Fitting a nanobody to a LuxR-type protein

The surface this nanobody covers is built around a helix that offers hydrophobic side chains next to acidic ones, with loops close by. It belongs to an HTH luxR-type domain-containing protein from Alphaproteobacteria.

Target: MSSTHRLTVACLDALGGAGFAPALEALAEATGARQLMVFEIGATGARCLMSRNYAAPGMAEILAAEYLNGWFRRDPLLPALRRLAPGRRRVLRVRPDTAGMAADYRRIFFDAPGLAGKTAVLCAGTGRRLIVNLYEAEDGAIDADLADLLALLVARHFEAAPVDRYAALSGLSARERDVCLGILAGQTADAIAHDMGLSAATVTTYRKRAYLKLGLTSRSALFALCRAGD

Starting nanobody: QVQLVESGGGLVQPGGSLRLSCAASGFTFSLYIMFWVRQPPGKGLEWVSGITSDGNKQIYADSVEGRFTIIRDNDKKMVYLQMTSLKTEDTAVYYCAKGFYAEGGDPSGYEGQGTQVTVSS

Here is the predicted structure of the unmutated complex.
Amino acid sequence: MSSTHRLTVACLDALGGAGFAPALEALAEATGARQLMVFEIGATGARCLMSRNYAAPGMAEILAAEYLNGWFRRDPLLPALRRLAPGRRRVLRVRPDTAGMAADYRRIFFDAPGLAGKTAVLCAGTGRRLIVNLYEAEDGAIDADLADLLALLVARHFEAAPVDRYAALSGLSARERDVCLGILAGQTADAIAHDMGLSAATVTTYRKRAYLKLGLTSRSALFALCRAGD
Amino acid sequence: QVQLVESGGGLVQPGGSLRLSCAASGFTFSLYIMFWVRQPPGKGLEWVSGITSDGNKQIYADSVEGRFTIIRDNDKKMVYLQMTSLKTEDTAVYYCAKGFYAEGGDPSGYEGQGTQVTVSS
């Protein structure tokens, strides 16, 4: 009770800001989830807005990349998400034996990562559709009311945040994204390294990788990419 | 039947390099995420690296990022781990894994025998 309340307050205090992601990830861990995935589903594609695996730090990022590489079209939840009335959320439990789940999809996204199922919250906002996924490592239900609360916080956050900034960085690793956020906040490489508990050389490595992935050659190009609009 | 055969391990000094190989058979290799995991002496399995089915995205544990490179060749059904700047803490049995791993787990659930890497001065 006390830690869940504290984490919920932390998420509310950080809505729309840089502190939201770590607070939300901590709340998701407190639900008992092994893995958190937040996807935005558009007419022609998908984006990963948040991802975290609590047992295997790189797992969520690689699975999100695989999902975005066309597998999202095989997500058994898509029909329900597309039919959801604007302003509504819907909590669903998904097991690997769910009807309509292709065997390849099940193997990649459940069997292979050792996930027993998930509690998903479908969110239909004003022109934006999200799936908030809390994956289960063992046979046991994540509290549906807590999942719904978590999904509400996610939906509110992305309504308050400049979508282009977070979306523009969504293809980066967590470390690459954090480095770019530090640059956007005007921090030096040394200050970013200090804040992240890394060496300055490691921060430079992440910046170079991020710029390559984003097709950027300068700090000013990063700022331009992350401005409001498209 | 799924088979994964690891090779390329050996004894090397700190700062040295090795390239591990994993030959895959018995499944549609190009459909699966592949991982390298390792078991240090007296410890459970830990994740090292992963690569998407198309090879376009690679993820590394913080302890090896910048030093190790995972590569796959879908035509040859091979996964590689190029290791450089090796440290004594990299000493472990290394396993490749088809689409999953269990951190802290028992290697008896893996298809291959693993390949021993020993970094010692």

Residues are numbered sequentially along each chain, without an antibody numbering scheme. Every structure here, and every gain, loss or lack of change, is a computed estimate rather than a measurement. Each trial is compared with the working design, the best so far, which at first is the starting nanobody.

Trial 1. Binder F35 rests on target M59 and I62, binder T52 on I62, and binder K57 on target A65. What does F35Y/T52N/K57I do?

Result: It ranks far lower, and no reliable pose emerges. Added polarity beside M59 and I62 may be unfavorable, but the three effects cannot be separated.

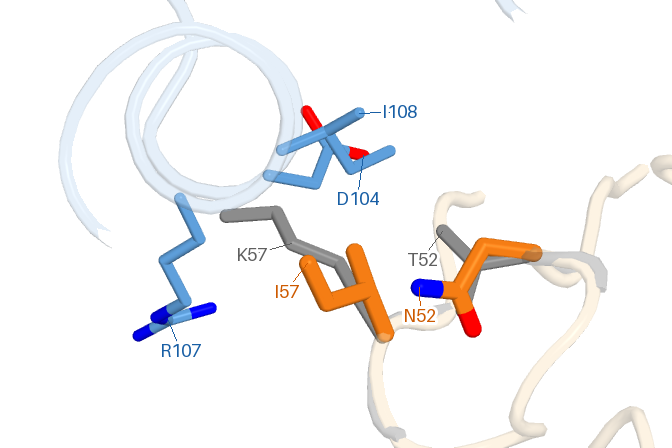
K57I and T52N near target D104, R107 and I108, with the old binder overlaid on the new pose, old side chains gray, new ones orange and target residues blue. Each close-up shows one of several predicted models, with close polar atoms joined by dashes; the text goes by what most predictions agree on, which may be fewer bonds.

Trial 2. Binder I33 lies against target I62, L63 and E66, binder I51 grazes I62, and binder D54 hydrogen-bonds to target N69. How does I33W/I51V/D54H fare?

Result: The variant is far inferior by the score and cannot be placed with confidence. Tryptophan may crowd the helix, or histidine may disrupt the bond to N69.

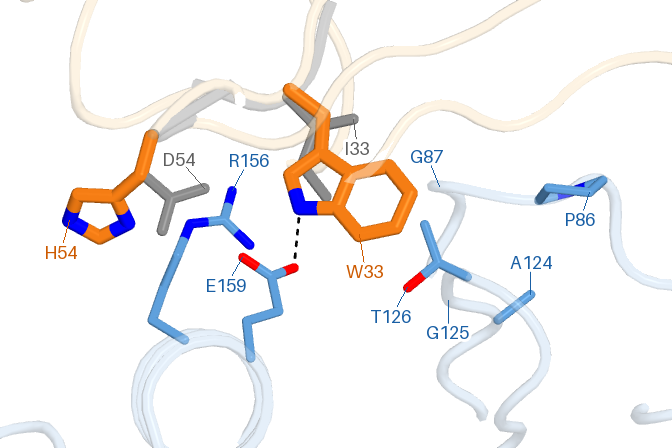
I33W and D54H in an overlay, with target P86, T126, R156 and E159.

Trial 3. The binder's small T52 touches target I62. What follows from T52W?

Result: A far lower rank, with an uncertain pose. The indole ring plausibly needs more room than this site offers.

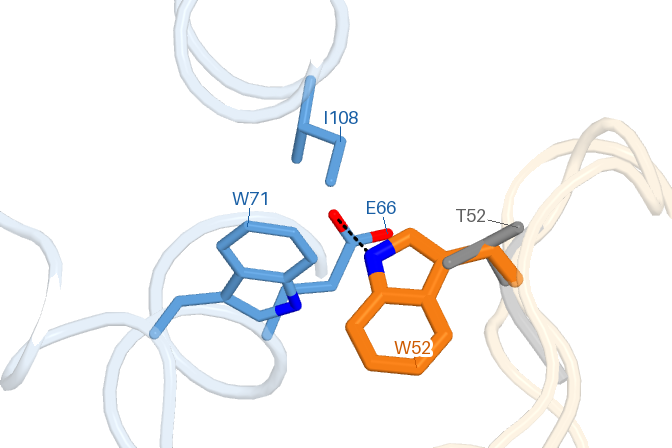
T52W in an overlay, with target E66, W71 and I108.

Trial 4. In one binder loop, G99 skims target A112 and P113, Y101 leans on target A56 and M59, and E103 just reaches target A55. How does G99R/Y101H/E103P compare?

Result: It ranks higher and becomes the working design. In a shifted pose, R99 hydrogen-bonds to the backbone of target D111 and lies against A112, P103 rests on A55, and H101 has no lasting contact. Binder Y32 also gains target R107, and binder F100 gains A56. Removing a glycine and adding a proline may steady the loop, though no single mutation can be credited.

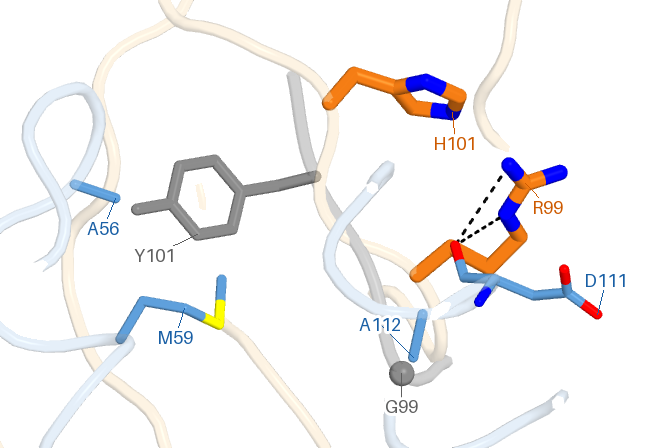
G99R and Y101H with target A56, M59, D111 and A112.

Trial 5. Binder F35 now contacts target M59, binder T52 still meets target I62, and binder Q58 has no consistent partner. What is the effect of F35I/T52K/Q58I?

Result: The score puts it far lower, and its placement is unreliable. Losing an aromatic ring or bringing a charge against I62 could each harm the hydrophobic contact.

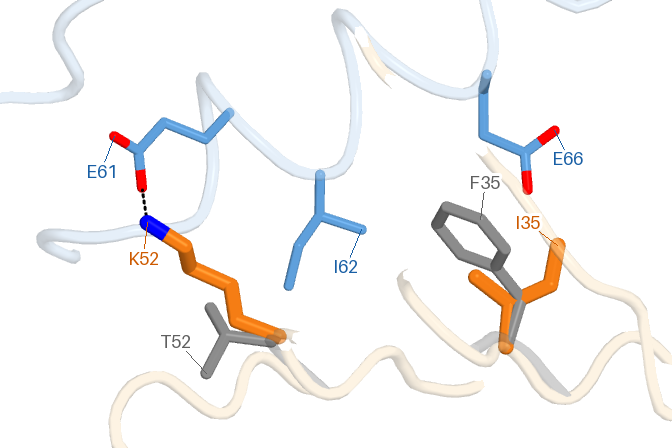
T52K and F35I in an overlay, with target E61, I62 and E66.

Trial 6. Binder S53 hydrogen-bonds to target E66 through both backbone and side chain. What happens with S53N?

Result: It ranks far lower. N53 only brushes E66, and binder D54 loses its bond to target N69, although some packing is gained elsewhere. Serine's short hydroxyl probably supplies a geometry that the longer amide cannot.

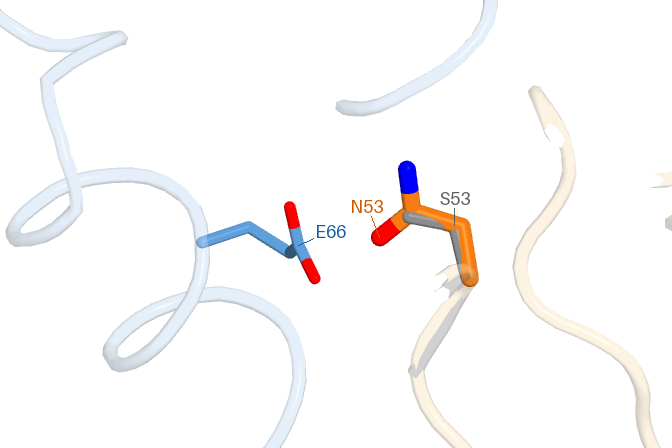
S53N in an overlay, with target E66.

Trial 7. Binder L31 grazes target I108, and binder S53 bonds to target E66. Binder F100 covers target A56 and M59 and shares a backbone hydrogen bond with target A112. Where does L31Y/S53N/F100T rank?

Result: Far lower, with no trustworthy pose. S53N is costly alone and may be enough to explain this.

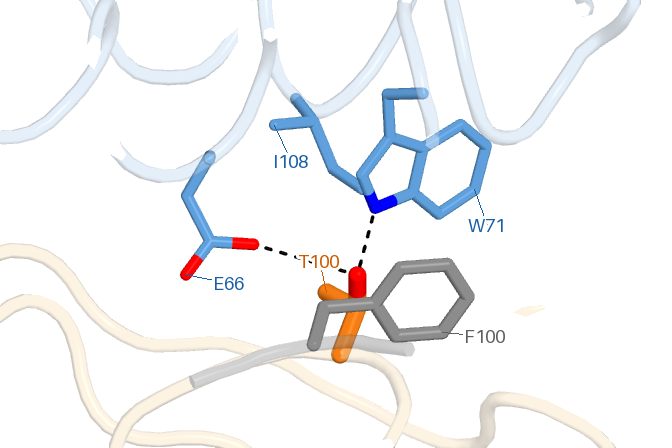
F100T in an overlay, with target E66, W71 and I108.

Trial 8. Binder T52 sits against target I62. What does T52N do on its own?

Result: It is far inferior by the score. N52 still touches I62, while binder W47 loses target G58, and binder I59 and F100 gain target M59 and P113, respectively. These changes do not readily explain so large a drop. Threonine's compact, branched shape may suit the site better than either asparagine or tryptophan.

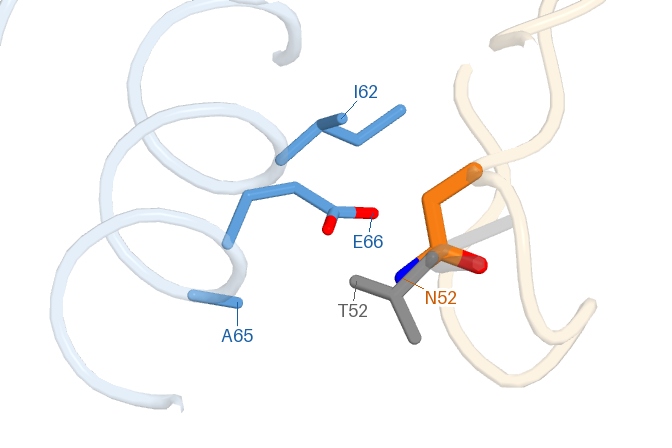
T52N with target I62, A65 and E66.

Trial 9. Binder L31 lightly meets target I108, binder I59 covers target G58 and I62, and binder F100 engages target A56, M59 and A112. How does L31Q/I59L/F100T fare?

Result: This combination ranks far lower. Q31 and L59 keep their predecessors' contacts, and T100 keeps M59 and the backbone bond to A112 but loses A56. Binder P103 leaves target A55, while binder H101 reaches target G114. The missing phenyl ring is a plausible cause, but it is not tested alone.

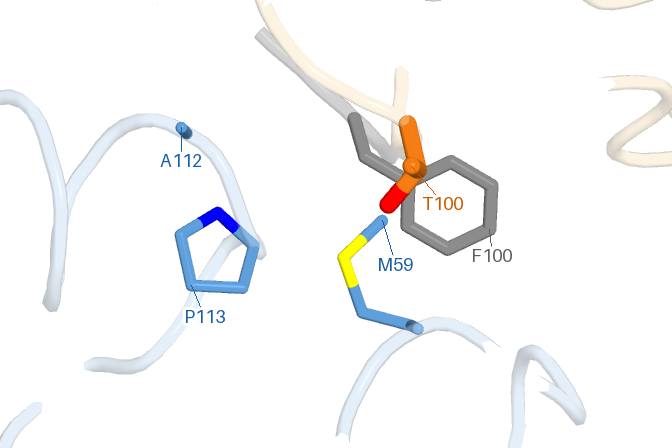
F100T in an overlay, with target M59, A112 and P113.

Trial 10. Binder I33 nestles against target I62 and E66. What comes of removing a methylene group with I33V?

Result: The variant ranks lower. V33 touches the same residues, so the contacts give no explanation, but it may fill the space less completely.

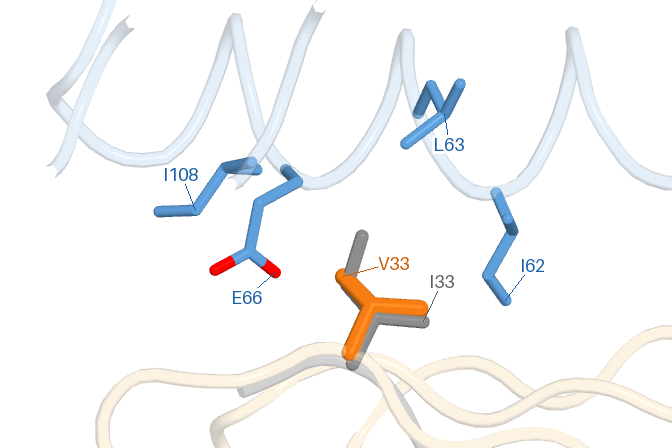
I33V with target I62, L63, E66 and I108.

Trial 11. Binder H101 has no stable hold on the target. How does H101Y, a return to the starting residue, compare?

Result: It is superior by the score and is carried forward. Y101 forms a backbone-to-backbone hydrogen bond with target A112 and rests on target G114. Binder Y32 gains a hydrogen bond to target D104, while binder P103 loses target A55. The larger ring may seat the loop better, which suggests that the gain in trial 4 comes from G99R, E103P or both.

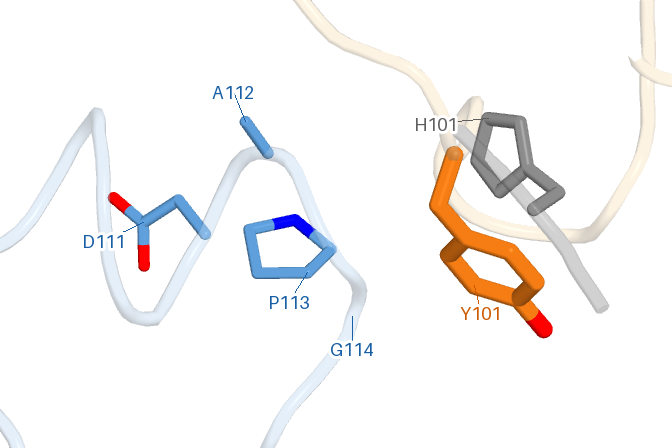
H101Y with target D111, A112, P113 and G114.

Trial 12. Binder I59 makes nonpolar contact with target G58 and I62. What does I59R do?

Result: It ranks far higher and becomes the working design. R59 keeps both contacts and adds packing and a salt bridge with target E61. Binder L31 gains a backbone hydrogen bond to target R107, binder F35 and W47 gain target A112 and M59, respectively, and binder Y32 loses its bond to target D104. Arginine's aliphatic stem likely stands in for isoleucine while its tip pairs with the acid, apparently outweighing repulsion from nearby target K213.

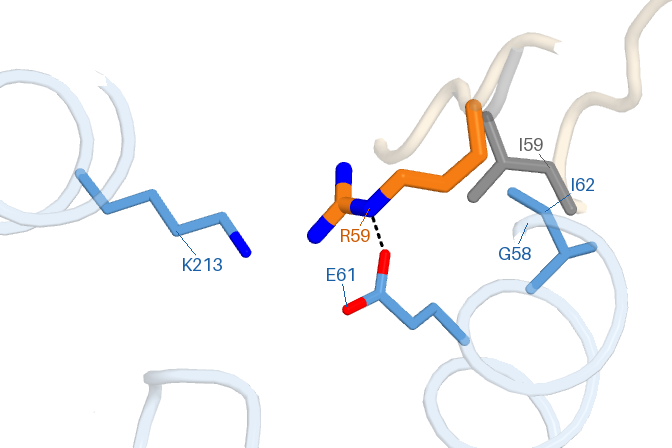
I59R in an overlay, with target G58, E61, I62 and K213.

Trial 13. Binder S53 hydrogen-bonds to another acid, target E66. How does S53K fare?

Result: The lysine variant is inferior by the score. K53 keeps the backbone bond, lies along E66 and forms a salt bridge with it, and binder T52 also reaches E66. However, the serine hydroxyl's bond is gone, as is that between binder D54 and target N69. As with asparagine, a longer side chain seems to disturb this polar network.

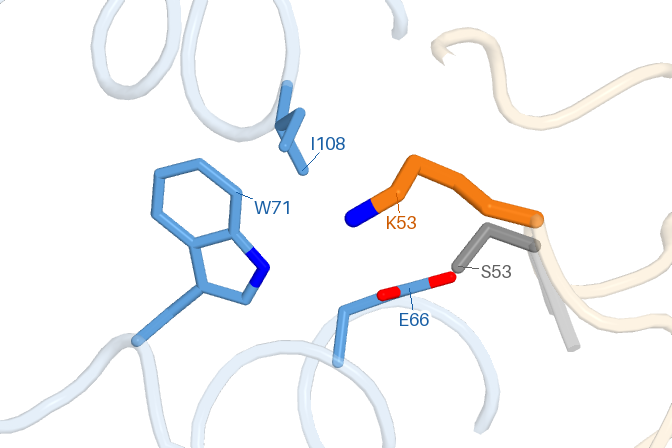
S53K with target E66, W71 and I108.

Trial 14. Binder I33 still adjoins target I62 and E66. What is the effect of I33F?

Result: It ranks far lower. The pose shifts, with F33 touching target I62, I108 and A112. Despite new packing elsewhere, binder S53 and D54 lose their hydrogen bonds to target E66 and N69. The ring probably pushes the binder out of register. Since valine also falls short, the site appears to favor isoleucine's size.

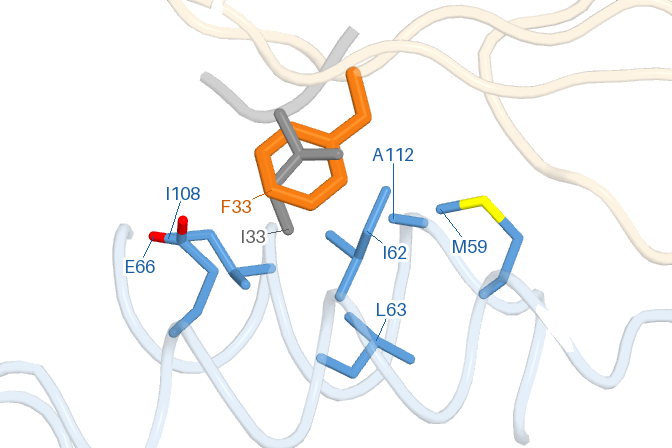
I33F with target M59, I62, L63, E66, I108 and A112.

The best design overall is that of trial 12. It differs from the start by I59R/G99R/E103P and ranks far higher, with a confidently predicted interface.

Final nanobody: QVQLVESGGGLVQPGGSLRLSCAASGFTFSLYIMFWVRQPPGKGLEWVSGITSDGNKQRYADSVEGRFTIIRDNDKKMVYLQMTSLKTEDTAVYYCAKRFYAPGGDPSGYEGQGTQVTVSS

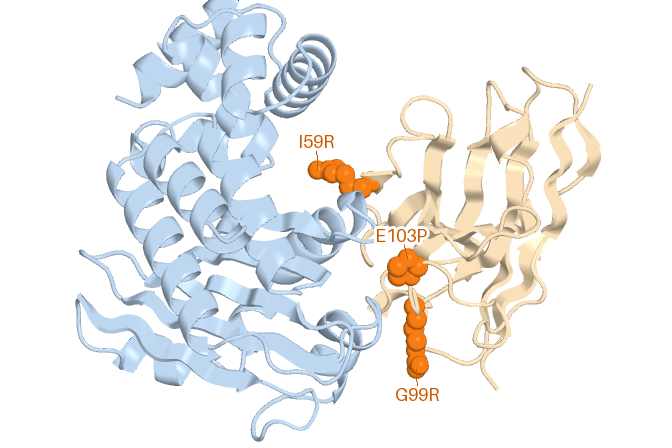
The whole final complex, with the target pale blue, the binder pale orange and the side chains of I59R/G99R/E103P as orange spheres.

The predictions favor a close-fitting cover over target G58, M59 and I62, supplied by the binder's medium-sized aliphatic I33, aromatic F35 and W47, and compact T52. At the edges they favor arginine at binder position 59 to reach target E61, and the short polar side chains of binder S53 and D54 to bond with target E66 and N69.

In the binder loop, the favored combination is R99 against target A112, an aromatic F100 on target M59 with its backbone bonded to A112, and P103 against target R34 and A55. Tyrosine outranks histidine at binder position 101, although its contacts do not persist in the final model.

The predictions disfavor large rings at binder positions 33 and 52, a smaller residue at 33, asparagine at 52, and longer side chains at 53, even one that adds a salt bridge.